# Mutating a nanobody against an IS110 family transposase

The target was an IS110 family transposase from an unclassified Mesorhizobium, possibly a single domain of it.

Target sequence: MAFLHQQPQLCLGLDIAKDTITASDGTTTRVIDNRRRAIRAFLKSYKHIDLVVCEPTGGHEGLLLEECLCADIACHRADTLKVKSFIRSYGTHGKSDAIDAAMLWTYGRERWDKLALWQAPDPDETRLRALVRRRQELIAMKVAEKNRARAPGGGSRLPSRL

Starting nanobody, numbered sequentially along the chain: EVQLQASGGGLVQAGGSLRLSCAASRSSFPIINTGWYRQAPGKQRELVASIRNDGNTYYPDSVKGRFAISRDNAENTVYLQMNSLKPEDTAVYYCNTIDSNGKVFWGQGTQVTVSS

A model of the two together, with the target as the first chain:
């Protein structure tokens, strides 16, 4: 597992939701769309970023992780239970995306040397997994087309390729 | 707007000690979750100690065993006791606090200079 060997100069705490990301740099809090272009522009708005800490929910962190990888930004994907325990130690009473982002920033500041850096899967394994998923999606689409031909109603929209 | 102030810095010989204080501009603003940071010339701020609402503390390895953070709720003040100071500890020291709504407040720094 890879870890930072020096305290990060700039750490960001990012609370990830389906449609938005709430980010703290320890001074300001920003809300951005959870879309590739918005994430890319956000990351570029800083001269350099040493560590991103995110708390994923339901796989919605994928675009952020990809953009961090492309920008060579170290990222930690935090475990929800460990973050909850950490937040509890601060005695915060409100529940909001801004609180969660500030706590993730603090988590990175206090735990950076114990936070495993996210690593992209092996490229060959990634390609194989994508091909297997694509095959299963095509099979499901074929089955769905057969079912629509027999029953009244509409079809379903298939996800576009990433 | 509430402002924090770090104080207690100064010039000290290597091996010496200093005690820094962090207080708010208004005594009614509680200073509970506190982090002490330092910034040497040409470097960015680094965390050197923190204390949380539940009393748990954190220190990086570079200062562990030499620095001690403590909170006096009656005085609404957080202290950083710095012992066995080294020239490498020379920096401007800052404190911050995080309120119950997760908002981060920073303060003005105090200069610590450790002579060899």
């Amino acid at each position: 597992m890879a870890f930072l060997h020096q305290q990060p100069q700039l750490c960001l705490g990012l609370d990830i939701a389906k449609d938005t990301i709430t980010a703290s740099d320890g001074t300001t809090t920003r809300v951005i769309d959870n879309r590739r272009r918005a994430i890319r522009a956000f990351l570029k708005s800083y001269k350099h970023i040493d560590l991103v800490v995110c708390e994923p929910t339901g796989g919605h962190e994928g675009l952020l992780l990809e953009e961090c990888l492309c920008a060579d930004i170290a990222c930690h994907r935090a475990d929800t239970l460990k973050v909850k325990s950490f937040i509890r130690s601060y005695g915060t009473h409100g529940k909001s995306d801004a609180i969660d982002a500030a706590m993730l920033w603090t988590y990175g500041r206090e735990r950076w040397d114990k936070l495993a850096l996210w690593q992209a899967p092996d490229p060959d394994e990634t390609r194989l997994r994508a091909l297997v998923r694509r095959r299963q999606e095509l099979i499901a689409m074929k089955v769905a087309e057969k079912n629509r031909a027999r029953a009244p109603g509409g079809g379903s929209r298939l996800p576009s390729r990433l | 707007e509430v402002q924090l102030q770090a104080s207690g810095g100064g010039l000290v010989q290597a091996g010496g000690s200093l005690r820094l204080s962090c207080a708010a501009s208004r005594s009614s603003f509680p200073i509970i979750n506190t982090g002490w940071y330092r910034q040497a010339p040409g470097k960015q701020r680094e965390l050197v100690a923190s204390i949380r609402n539940d009393g748990n503390t954190y220190y990086p390895d570079s200062v562990k065993g030499r620095f001690a953070i403590s909170r006096d709720n009656a005085e609404n003040t957080v202290y950083l006791q710095m012992n066995s100071l080294k020239p490498e500890d020379t920096a401007v020291y800052y404190c911050n606090t995080i309120d119950s709504n997760g908002k981060v407040f920073w303060g003005q720094g105090t200069q610590v200079t450790v002579s060899s």

All structures and binding changes here were computed by a model that scores predicted interfaces, and none was measured.

## 1. R52L + D99W

R52, in CDR2, hydrogen-bonded to target S89 and packed against S89 and Y90, while D99, in CDR3, grazed target T92. The variant was far inferior to the start by the score. It could not be placed reliably on the target. Leucine cannot make arginine's hydrogen bond, but the bulky tryptophan may also have interfered.

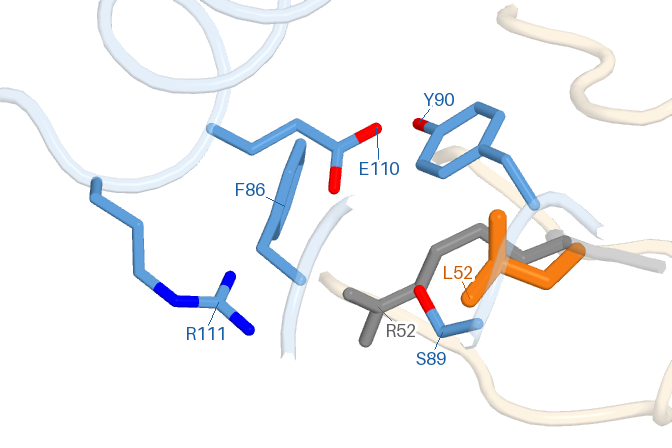
R52L laid onto the earlier pose, with the old side chain gray, the new one orange and target residues, including S89, Y90 and E110, blue. Each close-up shows one of several predicted models, with close polar atoms joined by dashes; the text goes by what most predictions agree on, which may be fewer bonds.

## 2. N101W + G102I

Both CDR3 residues brushed target I99, and G102 also brushed A102. By the score, this pair was far inferior. No dependable pose emerged, perhaps because the loop lacked room for two large side chains or needed glycine's flexibility.

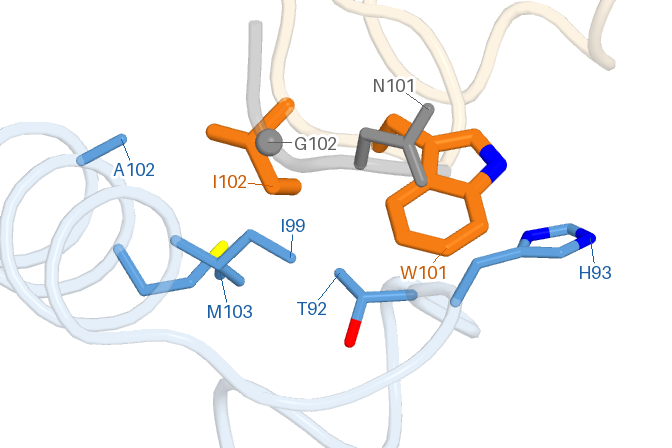
N101W + G102I with target H93, I99, A102 and M103.

## 3. N33P + R52F

N33, in CDR1, lay against target Y90 and hydrogen-bonded to its backbone, and R52 engaged S89 and Y90. The result was inferior by the score, and its placement was uncertain. Both side chains lost their hydrogen-bond donors, and proline also constrains the backbone, so either mutation could have been responsible.

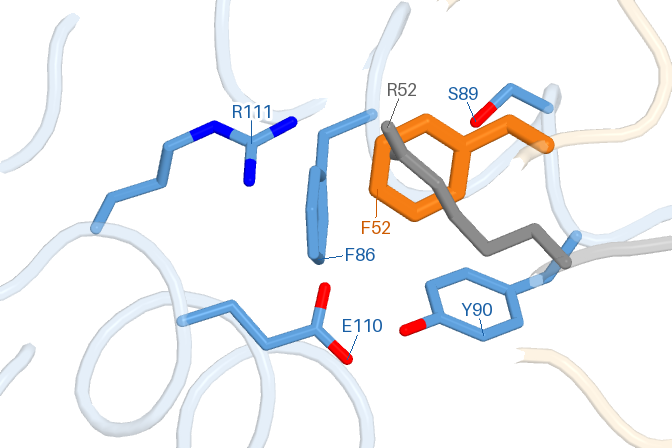
R52F with target F86, S89, Y90 and E110.

## 4. N33K + N101A

These mutations replaced N33's contact with target Y90 and N101's faint one with target I99. The score marked the variant as far inferior, and the model found no convincing arrangement. Charged lysine may have suited the surface beside Y90 poorly, though it was not tested alone.

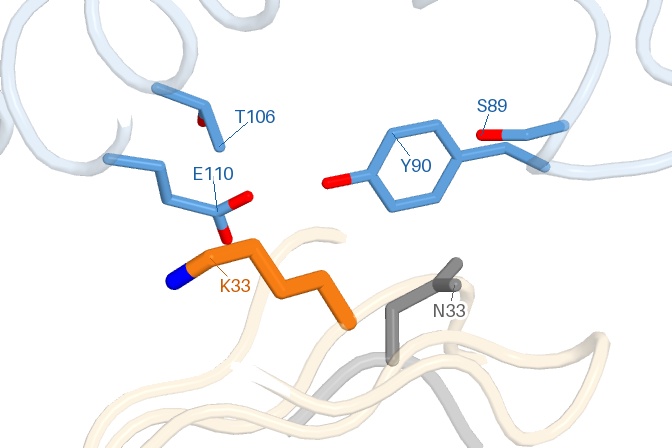
N33K with target S89, Y90, T106 and E110.

## 5. Y58F + V104T

Y58, in CDR2, rested on target E110, and V104, in CDR3, on target W105. Superior by the score, this variant became the working design.

F58 kept the E110 contact, suggesting that the hydroxyl was dispensable, while T104 now lay against target G26. Elsewhere, R52 gained a salt bridge to E110 and I32 reached target M103. N33 lost its bond to the Y90 backbone, and N53 its contact with target G91. The salt bridge may have helped, but neither mutation could be credited alone.

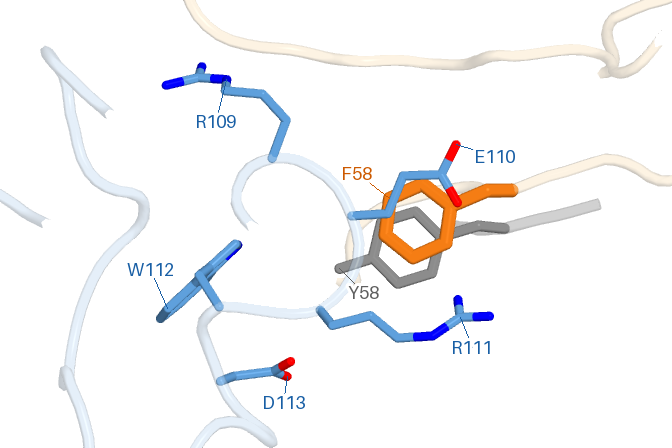
Y58F with target R109, E110 and R111.

## 6. F58I

F58 packed against target E110. Isoleucine there was inferior to the working design by the score. It still touched E110, so the difference may have been one of shape: a flat ring probably covers the glutamate's carbon chain better than a branched side chain.

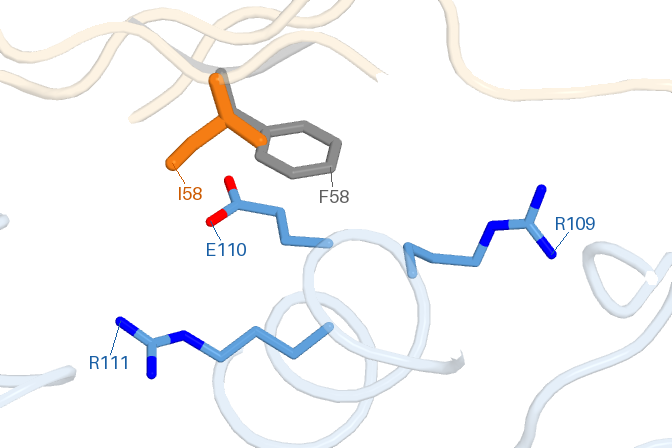
F58I with target R109, E110 and R111.

## 7. G102W

G102 had only glancing contact with target A98, I99 and A102. The substitution proved inferior by the score.

W102 reached target I87, Y90, K95, M103 and T106, but the nanobody shifted. N33 and Y37 gained hydrogen bonds, while I32 left target M103, Q44 left target Q9, and R45 lost its backbone bond to target R109. Accommodating the ring apparently cost more than its contacts repaid.

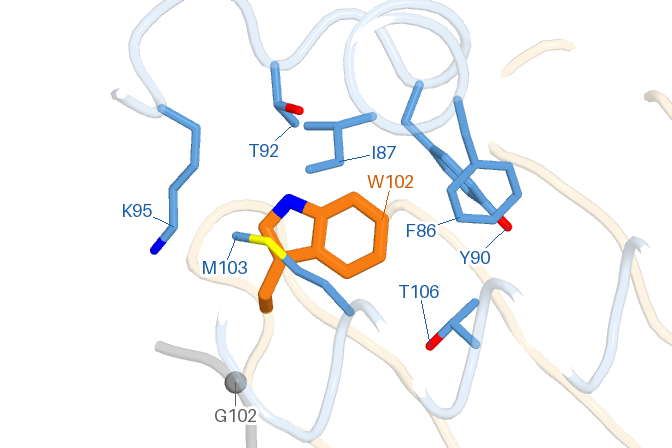
G102W with target I87, Y90, K95, M103 and T106.

## 8. S50D

S50, in CDR2, hydrogen-bonded to target E110. With aspartate there, the design was far inferior by the score and had no trustworthy pose. Putting a carboxylate beside E110 likely replaced a hydrogen bond with repulsion.

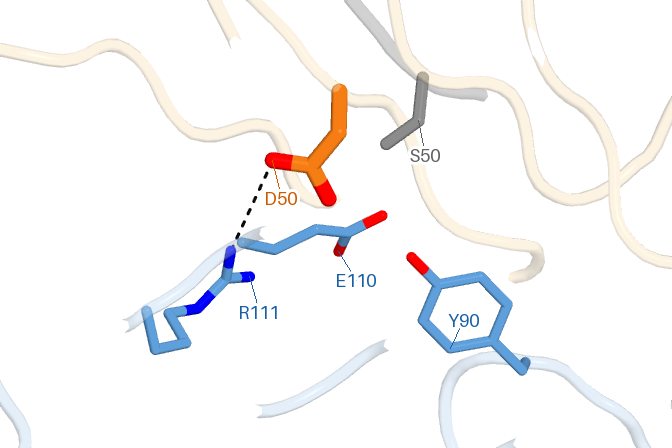
S50D with target Y90, E110 and R111.

## 9. N101D

N101 skimmed target S96, A98 and I99. This variant was superior by the score and took over as the working design. D101 only grazed A98 and I99, so the contacts did not explain the gain.

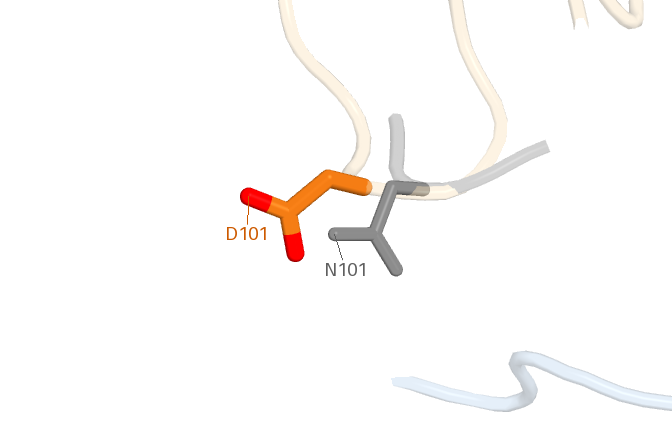
N101D, with no target residue near enough to draw.

## 10. I32F + S100G

I32, in CDR1, packed against target Y90 and M103, and S100, in CDR3, lightly touched G94 and I99. The pair came out far inferior by the score, with no reliable placement. Phenylalanine may have been too large, or glycine may have loosened CDR3.

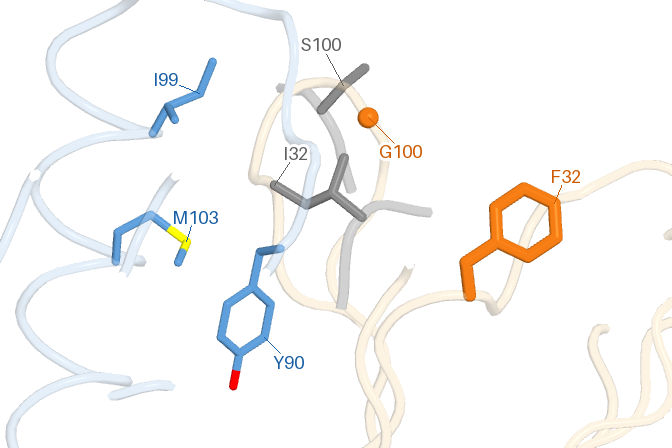
I32F + S100G with target Y90, I99 and M103.

## 11. D99T

D99 had no consistent contact with the target. By the score, threonine was inferior. T99 brushed target I99, S100 settled against target H93 and W106 bonded to target T27. However, R45 lost its backbone bond to target R109 and D54 left target S89, so the cost may have arisen indirectly.

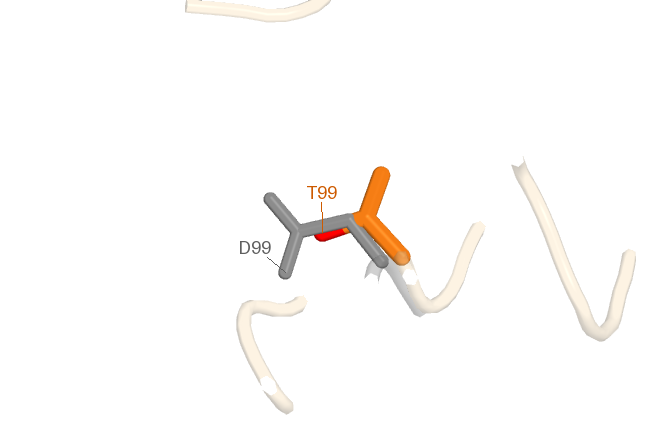
D99T, with no target residue within drawing range.

## 12. R52E

R52 now packed against target F86, S89 and Y90, hydrogen-bonded to S89 and formed a salt bridge with E110, although it also lay near the like-charged target R111. Reversing its charge gave a far inferior variant by the score. The model could not settle on a pose. Attraction to E110 presumably became repulsion, outweighing any benefit near R111.

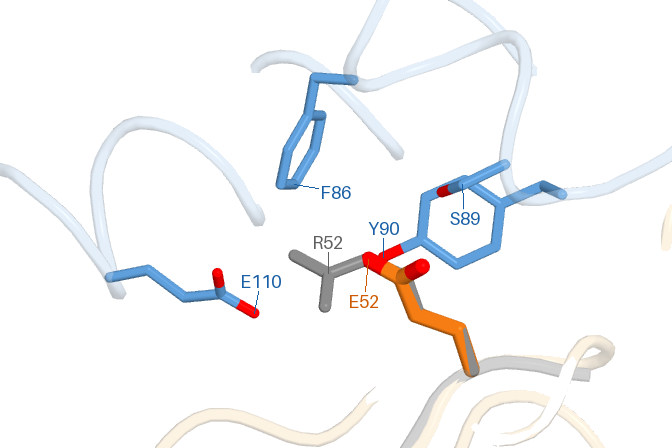
R52E laid onto the earlier pose, with target F86, S89, Y90 and E110.

## 13. N53I + S100G

N53, in CDR2, lay against target Y90 and hydrogen-bonded to its backbone, while S100 grazed target G94 and I99. The score rated this combination far inferior.

The nanobody moved, leaving I53 on Y90 without the hydrogen bond and G100 brushing target G91, T92 and H93. Despite new contacts elsewhere, I32 lost both Y90 and M103. Losing N53's bond may have mattered, but S100G had now appeared in two far inferior pairs and was also suspect.

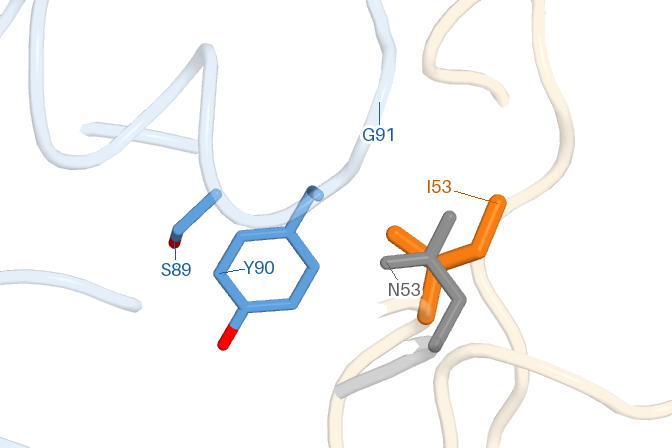
N53I with target S89, Y90 and G91, the old binder laid onto the new pose.

## 14. R52I + N56S

R52 linked target S89 and E110, whereas its CDR2 neighbor N56 only just reached S89. This variant was far inferior by the score and could not be positioned with confidence. Losing arginine's polar contacts was the likelier cause, though N56S was never tested separately.

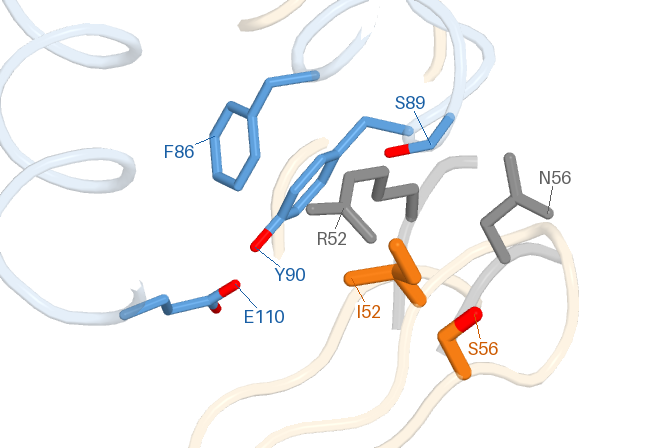
R52I + N56S with target F86, S89, Y90 and E110.

## 15. I98V + G102L

I98, in CDR3, packed against target A102, M103 and W105, and G102 skimmed target T29, A98, I99 and A102. Together the mutations were far inferior by the score, and the pose was unresolved. Valine may have underfilled a hydrophobic contact, or leucine may have crowded the glycine's site.

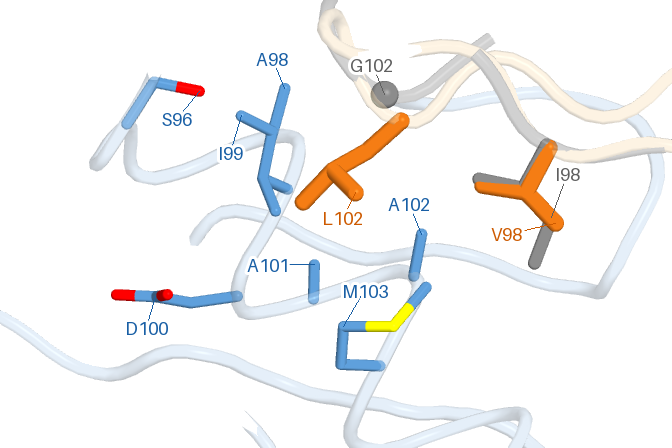
I98V + G102L laid onto the earlier pose, with target A98, I99, A102 and M103.

## 16. T104Y

T104 sat against target G26. Tyrosine was far inferior by the score. Yet Y104 hydrogen-bonded to target S24 and packed against S24, G26, T27, A102 and W105. These added contacts did not explain the loss, though the site may have been too tight for a ring.

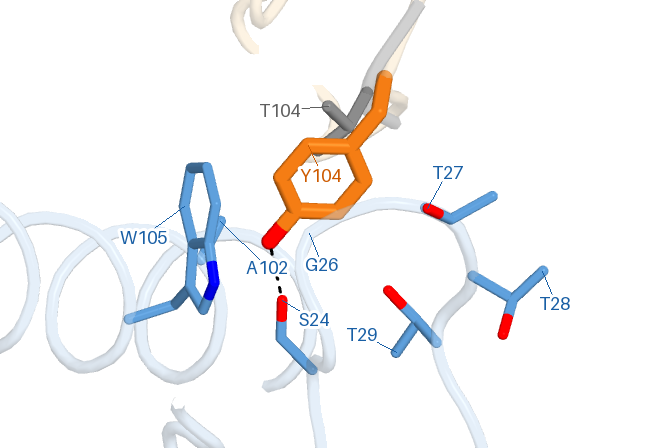
T104Y with target S24, G26, T27, A102 and W105.

## 17. N33Y

N33 both packed against and hydrogen-bonded to target Y90. The variant was superior by the score and became the working design.

Y33 gave up the hydrogen bond but spanned target Y90 and T106. Framework Y37 gained contact with target W105, and R52 no longer sat near target R111. Broader packing and less repulsion plausibly outweighed the lost bond.

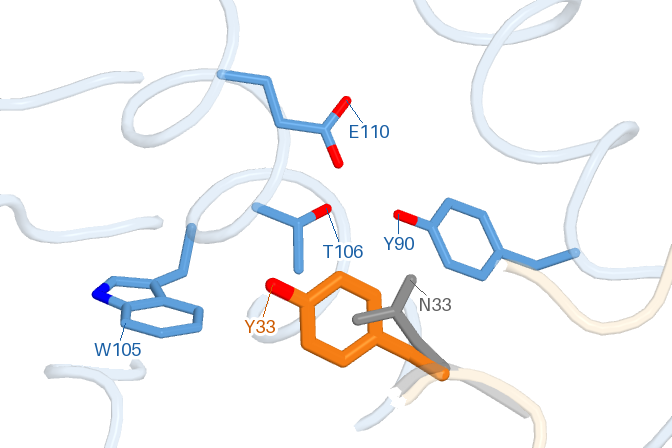
N33Y with target Y90, W105, T106 and E110.

## 18. I32V + D99T

I32 now packed only against target M103, and D99 still lacked a steady partner. By the score this pair was superior, and it was kept. V32 lay against target Y90, and T99 brushed target I99. D99T alone had been inferior earlier, so the gain could have come from valine, from the pairing, or from the new setting beside Y33.

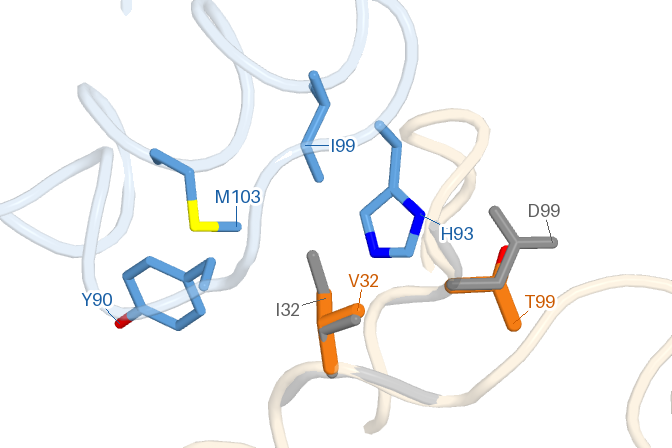
I32V + D99T with target Y90, H93, I99 and M103.

## The final design

The best design carried I32V + N33Y + Y58F + D99T + N101D + V104T. It was far superior to the start by the score, with a confidently predicted interface.

Final sequence: EVQLQASGGGLVQAGGSLRLSCAASRSSFPIVYTGWYRQAPGKQRELVASIRNDGNTFYPDSVKGRFAISRDNAENTVYLQMNSLKPEDTAVYYCNTITSDGKTFWGQGTQVTVSS

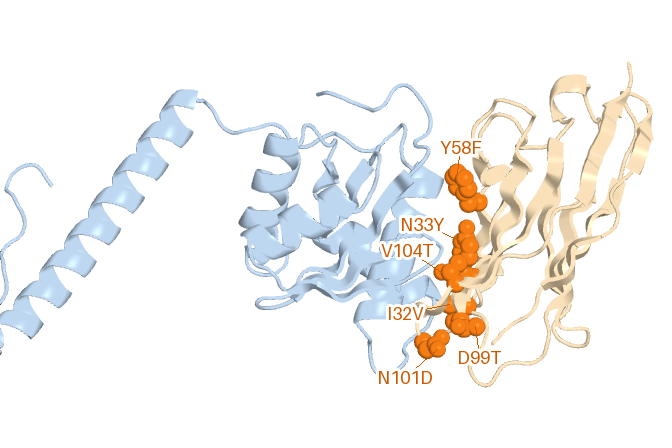
The final complex, with the target pale blue, the binder pale orange and the mutated side chains as orange spheres.

## What the predictions favor

The modelled interface centered on target S89, Y90 and E110. Around Y90, the predictions favored a compact hydrophobic side chain at binder position 32, tyrosine at 33 and a hydrogen-bonding asparagine at 53. Around E110, they favored the donor S50, an aromatic ring at 58 and R52, which also bonded to S89. Binder I98 supplied hydrophobic packing on target A102 and M103. The framework contributed too, with Y37 and W106 against target W105, Q44 bonded to target Q9, and the R45 backbone bonded to target R109.

The predictions argued against acidic residues at binder positions 50 and 52, and every variant that replaced R52 was inferior. In CDR3 they favored keeping S100 and G102, with aspartate at 101 and a small side chain at 104. Large rings at 102 or 104 added contacts yet weakened predicted binding.